# Reading an antibody interface through its side chains

The target is a heavy metal-associated domain protein from the Terrabacteria group: MSKLILEIDGMSCSNCVRHVEAALLDVDGVDVLEVEVGRAVVDTEVDEDTLRDALEEVGYELVSIED

The starting binder is an antibody Fv: VH: EVQLVESGGGLVQPGGSLRLSCAASGFTSSLYTMNWVRQAPGKGLEWVGEIYKGINEETTHYAESVKGRFTISRDDSKNSLYLQMNSLKTEDTAVYYCARFLIVFLKRRSPEEYYDPWGQGTTVTVSS VL: DIVMTQTPLSLSVTPGQPASISCKSSQSLQGLLGRNFLNWVLQKPGQSPQRLIYEASNRDSGVPDRFSGSGSGTDFTLKISRVEAEDVGVYYCMQLYDGYTFGQGTKLEIK

Here is the predicted structure of the unmutated complex.
Amino acid sequence: MSKLILEIDGMSCSNCVRHVEAALLDVDGVDVLEVEVGRAVVDTEVDEDTLRDALEEVGYELVSIED
Amino acid sequence: EVQLVESGGGLVQPGGSLRLSCAASGFTSSLYTMNWVRQAPGKGLEWVGEIYKGINEETTHYAESVKGRFTISRDDSKNSLYLQMNSLKTEDTAVYYCARFLIVFLKRRSPEEYYDPWGQGTTVTVSS
Amino acid sequence: DIVMTQTPLSLSVTPGQPASISCKSSQSLQGLLGRNFLNWVLQKPGQSPQRLIYEASNRDSGVPDRFSGSGSGTDFTLKISRVEAEDVGVYYCMQLYDGYTFGQGTKLEIK
């Protein structure tokens, strides 16, 4: 299990955090620890492309991942 | 089979208080953002407020017209949502609905999760 | 806050004729990748509201194909190709991009 910080572009509204929360919570193997405007913290071993696809489904861009 | 049923409406004087209930069945309401929406006689729909269980904590948000006077809460053991209304005004007279609004449509979700149930409404009359 | 403006506020339509309702938002409801956070809701006389269209153009299950939604960004339209007696009621657009806001409603009546 790896704690990852996701930097996310396109989050500018009050419901944006909820969009990101919903998308990440829907991915098996992702434990969502925090979501705020511009970033999320997750604990997962799911690969970057899977996280990117989930965020893009709801209209947001994964810019970078940091541990 | 998904159902919301409001209750607790009635006649109350200005300045009074009233508590509305919303009983959910066919789904676990604590997993969703739940909303109150009202409709004054002959008027359109007005969002009142929501209760949302986010990652960190449960939060509530309210329309400016009711902020400070209304409080939303829920009881997970009863699968129920509540609206506590204090300092009632004549302009609070309305039919009050509880509803679930799905904000994000994900292809992997079941058809039942695409549904936005509304209750039948309960009538609140604030009059001298 | 996002303001939602509907036109017209009232329609009287001969059965079998088309109807069109416009909804404009004070700011774009379009997210990245083109999703529009706008729903259409119908309240029939004596009934609770029900969603007809989600994300601007997708019909809910059980909604007849004579209903169609279109538009993006700030300008949205609900069309009924052939109005039937059961279509009477009040139609609301609803934004879900930043909080929640309903339009004023458009009352549809049969002439």

The site spans two target helices, one carrying N15, R18, H19, A22 and D26, the other E57 and V58, plus nearby loops and strands. Binder residues are marked heavy or light and numbered sequentially along each chain. All structures and binding effects here are computed, and none has been measured.

Each variant is compared with the baseline, the best design so far.

## 1. Heavy S30W

Is heavy S30W likely to reinforce the interaction with the target? Yes, it is predicted to. The CDR-H1 serine makes no lasting contact, whereas tryptophan lies against target A22, L25 and D26. Its broad ring probably covers helix surface that serine cannot reach. Although light-chain hydrogen bonds to target S14 and R18 disappear, the swap joins the baseline.

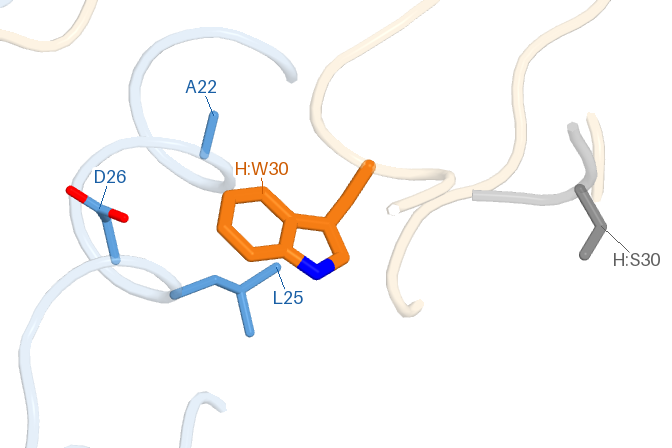
Heavy S30W beside target A22, L25 and D26, with the old binder overlaid on the new pose, the old side chain gray, the new one orange and target residues blue. The close-ups each come from a single predicted structure, whose polar contacts are dashed; some don't hold up in repeat predictions, and the text doesn't count them.

## 2. Heavy W30V/V104Y and light L32S

Would heavy W30V/V104Y with light L32S bind less well than the baseline? Yes, weaker binding is predicted. Heavy V30 keeps target L25 but loses A22 and D26, while light S32 only grazes target G10, where leucine packed. Heavy Y104 meets target H19 and V58, as valine did. Reduced packing is a plausible cause, but no single swap can be blamed, and none is kept.

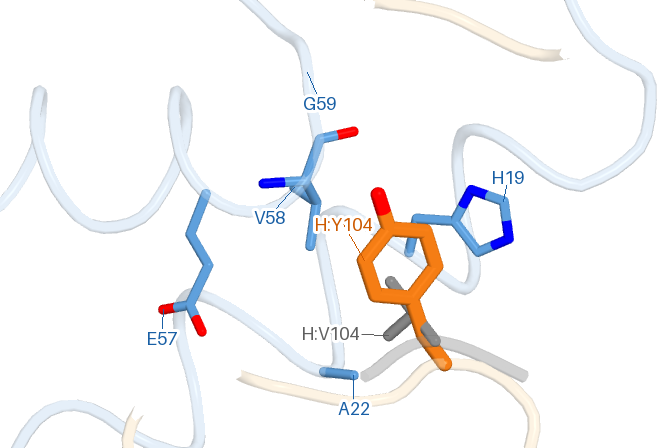
Heavy V104Y with target H19, A22, E57, V58 and G59.

## 3. Light L33E

Is light L33E expected to increase affinity? No, a decrease is expected. This CDR-L1 leucine rests on target G59, and glutamate instead puts a negative charge near target D9. Repulsion may unsettle the wider interface, since heavy R108 also loses its salt bridges to target D26 and E57. Leucine stays.

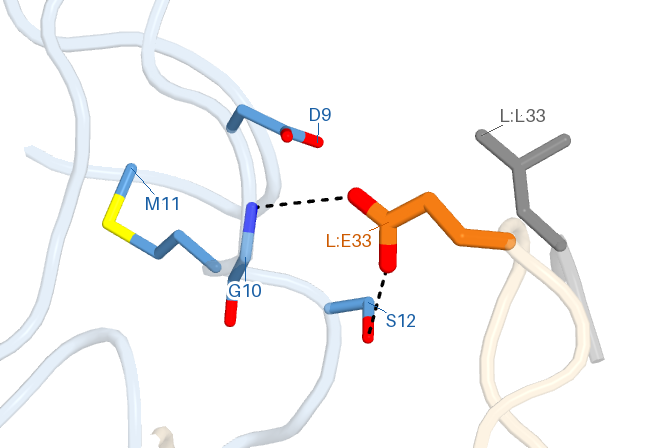
Light L33E near target D9, G10, M11 and S12, with the old binder overlaid on the new pose.

## 4. Heavy F105H and light Y97N

Is heavy F105H with light Y97N likely to strengthen the interaction? No, the pair is predicted to undermine it. Heavy position 105 only brushes target E57 with either ring. In CDR-L3, asparagine gives up the tyrosine's packing against target C13. Heavy R108 also trades its salt bridge with target E57 for one with D28. The effects cannot be separated here, and both swaps are dropped.

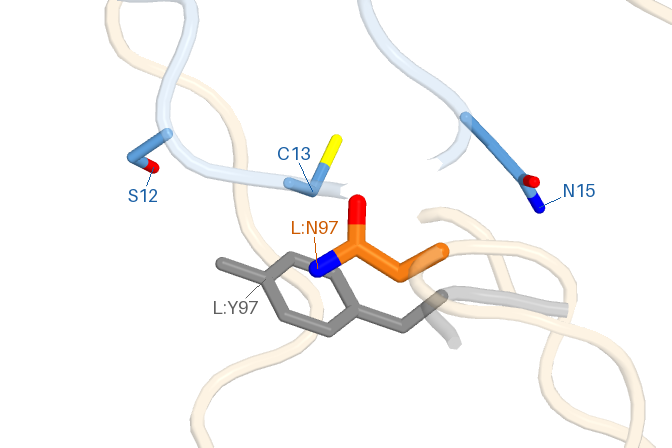
Light Y97N beside target S12, C13 and N15.

## 5. Light G99L

Would light G99L bind less well than the baseline? No, it is predicted to bind about as well. Glycine skims target S14 and N15, while leucine hydrogen-bonds to N15 through its backbone. The added side chain finds no packing partner on the target, and the baseline is unchanged.

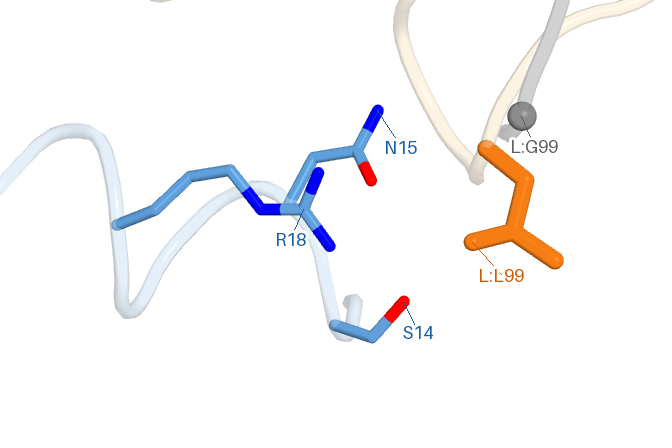
Light G99L with target S14, N15 and R18.

## 6. Heavy T59I

Should we expect heavy T59I to raise affinity? No, a large drop is expected. In the baseline, this CDR-H2 threonine hydrogen-bonds to target R18. Isoleucine is similarly branched but lacks the hydroxyl, which may leave the arginine short of a polar partner. The variant yields no reliable pose to check this against, and threonine stays.

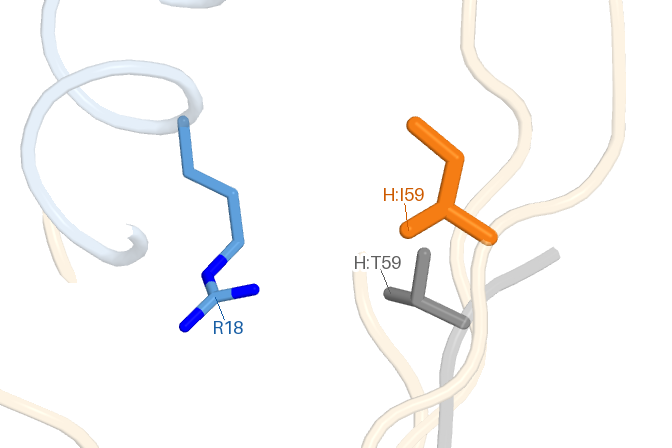
Heavy T59I beside target R18.

## 7. Heavy G54R

Is heavy G54R likely to reinforce binding? No, it is predicted to weaken it severely. The glycine sits at the fringe of target E21, so a salt bridge might seem within reach, yet the complex can no longer be modelled with confidence. Perhaps this part of CDR-H2 needs glycine's flexibility or lacks room for arginine. The swap is discarded.

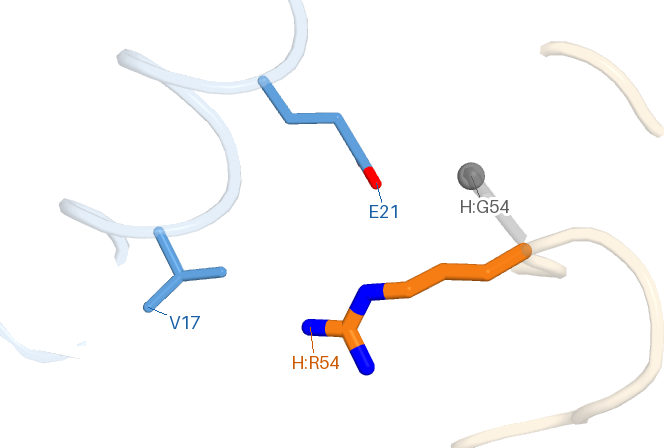
Heavy G54R near target V17 and E21, with the variant overlaid on the earlier pose.

## 8. Heavy I55L/T59Y

Would heavy I55L/T59Y bind less well than the baseline? Yes, far less well by prediction. Heavy I55 nestles among target E21, L25, V32, L33 and E34, and its backbone hydrogen-bonds to E21. Leucine branches differently, while tyrosine replaces the small threonine beside target R18 with a bulky ring. Either could spoil the fit, but no dependable pose shows how. Neither is kept.

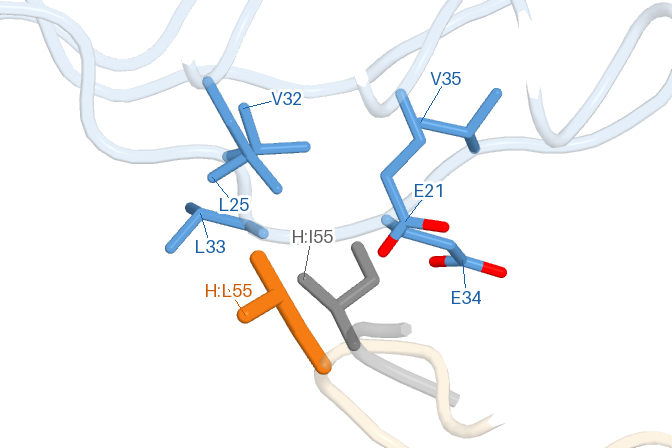
Heavy I55L with target E21, L25 and V32 through V35.

## 9. Light G31L

Is light G31L expected to increase affinity? Yes, an increase is expected. Where the CDR-L1 glycine has no stable contact, leucine reaches target G59 and Y60, probably burying more nonpolar surface. Light Y97 also gains hydrogen bonds to target S12 and N15, so the benefit may extend to a neighboring loop. This becomes the baseline.

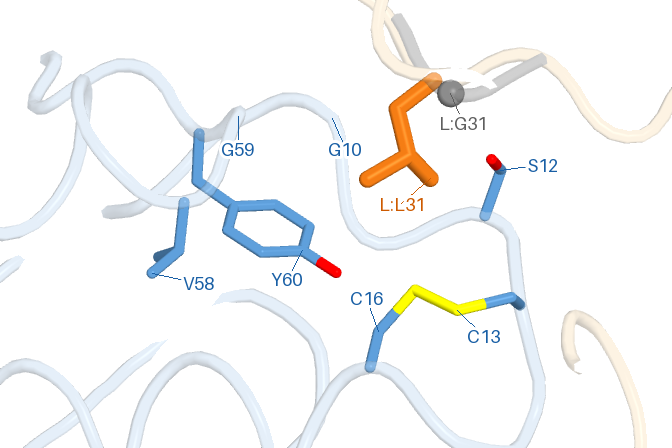
Light G31L among target G10, C13, C16, G59 and Y60.

## 10. Heavy I103V and light G99L

Is heavy I103V with light G99L likely to reinforce the interaction? Yes, a stronger interaction is predicted. In CDR-H3, isoleucine packs against target R18 and A22, while the shorter valine settles on R18 and H19. Light position 99 keeps its backbone bond to target N15. Light G99L alone made little difference earlier, which hints at a better fit for valine, though the baseline has since changed. Both carry forward.

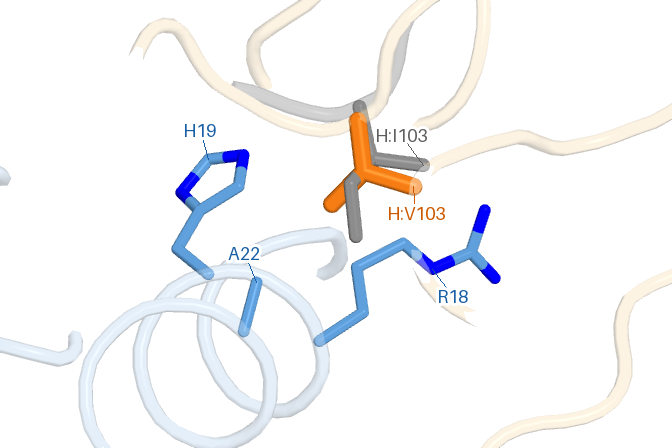
Heavy I103V beside target R18, H19 and A22.

## 11. Heavy Y115A and light F37L/L96V

Would heavy Y115A with light F37L/L96V bind less well? No, it is predicted to bind better. Heavy position 115 makes no persistent target contact either way. Light L37 loses the phenylalanine's packing against target H19, and light V96 preserves a backbone bond to target N15. Light Y97 gains a backbone bond there too, but the contacts do not readily explain the result. All three smaller side chains enter the baseline together.

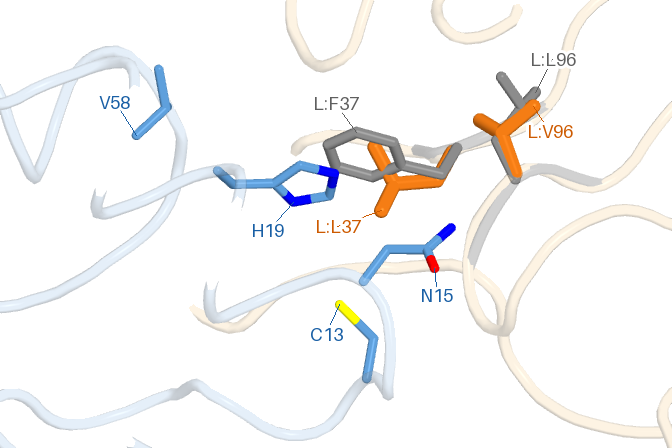
Light F37L/L96V with target C13, N15, H19 and V58.

## 12. Light Y97N

Is light Y97N on its own expected to raise affinity? No, a decrease is expected. Asparagine retains contact with target C13 and a backbone-to-backbone bond with N15, but loses the packing and hydrogen bonds at target S12. With the swap isolated, tyrosine's reach along this loop appears to matter, and tyrosine stays.

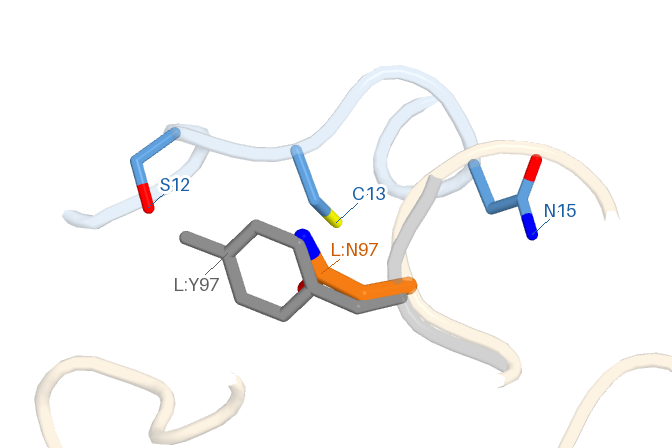
Light Y97N with target S12, C13 and N15.

## 13. Heavy G54L and light L33T

Is heavy G54L with light L33T likely to strengthen binding? No, it is predicted to weaken it. Heavy L54 gains packing against target E21, but heavy I55 loses target E34. Light T33 holds only target G59, where leucine also covered E56 and Y60. Either swap could be responsible, and both are set aside.

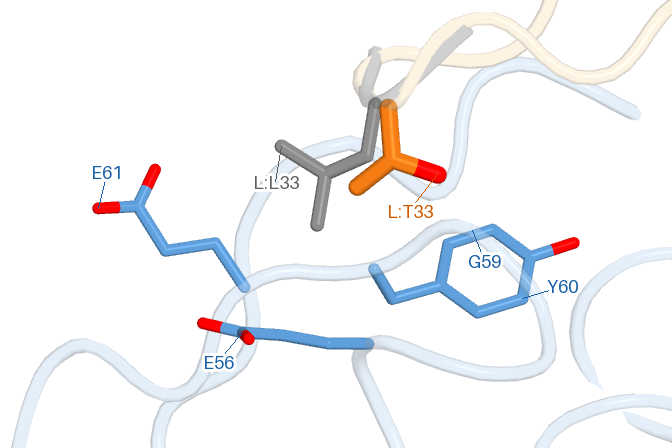
Light L33T beside target E56, G59, Y60 and E61.

## 14. Heavy N56Y

Would heavy N56Y bind less well than the baseline? No, predicted binding is about the same. The CDR-H2 asparagine hardly meets target E21 and V35, whereas tyrosine leans on E34 and hydrogen-bonds to the V35 backbone. The cost of displacing water may offset these contacts. The swap is not adopted.

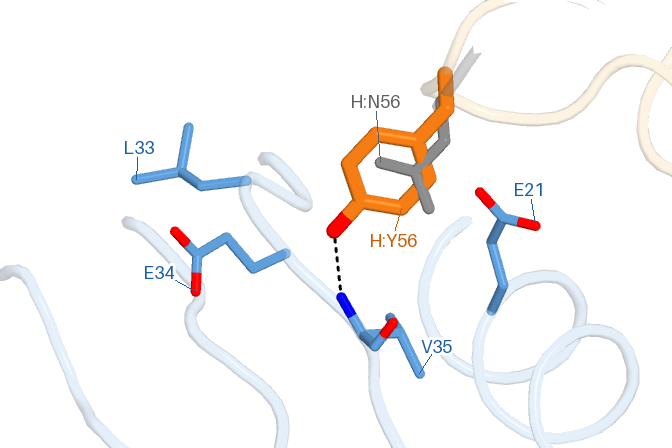
Heavy N56Y with target E21, L33, E34 and V35.

## 15. Heavy F105Y

Should heavy F105Y increase affinity? No, essentially no change is expected. Phenylalanine only grazes target V58, and tyrosine does likewise with E57 and V58. The added hydroxyl seems to find no partner, so the baseline stands.

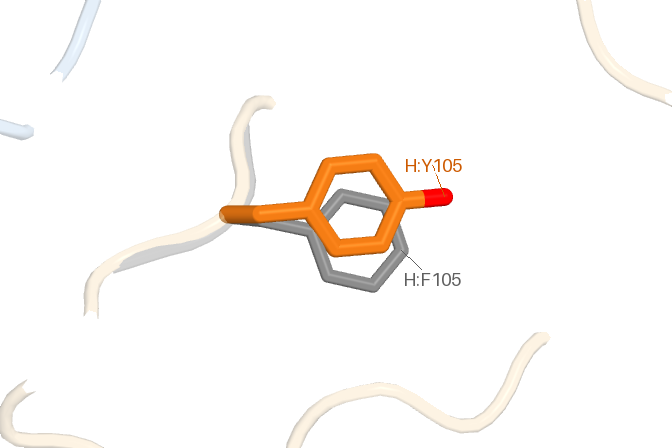
Heavy F105Y, with no target residue close enough to draw.

## 16. Light D98N

Is light D98N likely to reinforce the interaction? No, it is predicted to leave it much as it is. Both residues pack against target S14 and hydrogen-bond to its side chain and backbone. This suggests that hydrogen bonding matters more than charge at this CDR-L3 position. Aspartate remains.

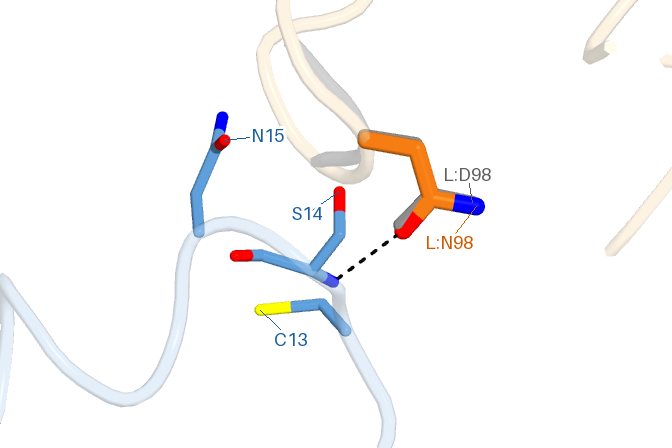
Light D98N beside target C13, S14 and N15.

## What this target wants

The best design carries heavy S30W/I103V/Y115A and light G31L/F37L/L96V/G99L, and is predicted to bind far better than the start: VH: EVQLVESGGGLVQPGGSLRLSCAASGFTSWLYTMNWVRQAPGKGLEWVGEIYKGINEETTHYAESVKGRFTISRDDSKNSLYLQMNSLKTEDTAVYYCARFLVVFLKRRSPEEYADPWGQGTTVTVSS VL: DIVMTQTPLSLSVTPGQPASISCKSSQSLQLLLGRNLLNWVLQKPGQSPQRLIYEASNRDSGVPDRFSGSGSGTDFTLKISRVEAEDVGVYYCMQVYDLYTFGQGTKLEIK

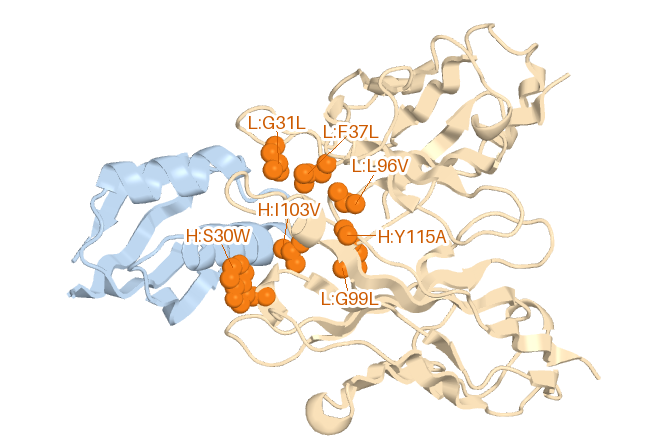
The final complex, with the target pale blue, the binder pale orange and side chains that differ from the start shown as orange spheres.

The predictions favor hydrophobic cover on both sides of the site: tryptophan at heavy 30 over target A22, L25 and D26, and leucines at light 31 and 33 around target Y60. The best design also fits heavy I55 between helix and strand, and sets heavy V103 and V104 against target H19.

Among polar contacts, they favor tyrosine at light 97 along target S12 to N15, a hydrogen-bonding side chain at light 98, and threonine at heavy 59. Charges are complementary in the model, with heavy E50 meeting target R18, heavy R108 meeting D26 and E57, and heavy R109 meeting D26.

The predictions argue against an acid at light 33 near target D9, arginine at heavy 54, isoleucine at heavy 59 and asparagine at light 97. They also caution against adding bulk for its own sake, since tyrosine at heavy 56 makes new contacts with no expected gain in affinity.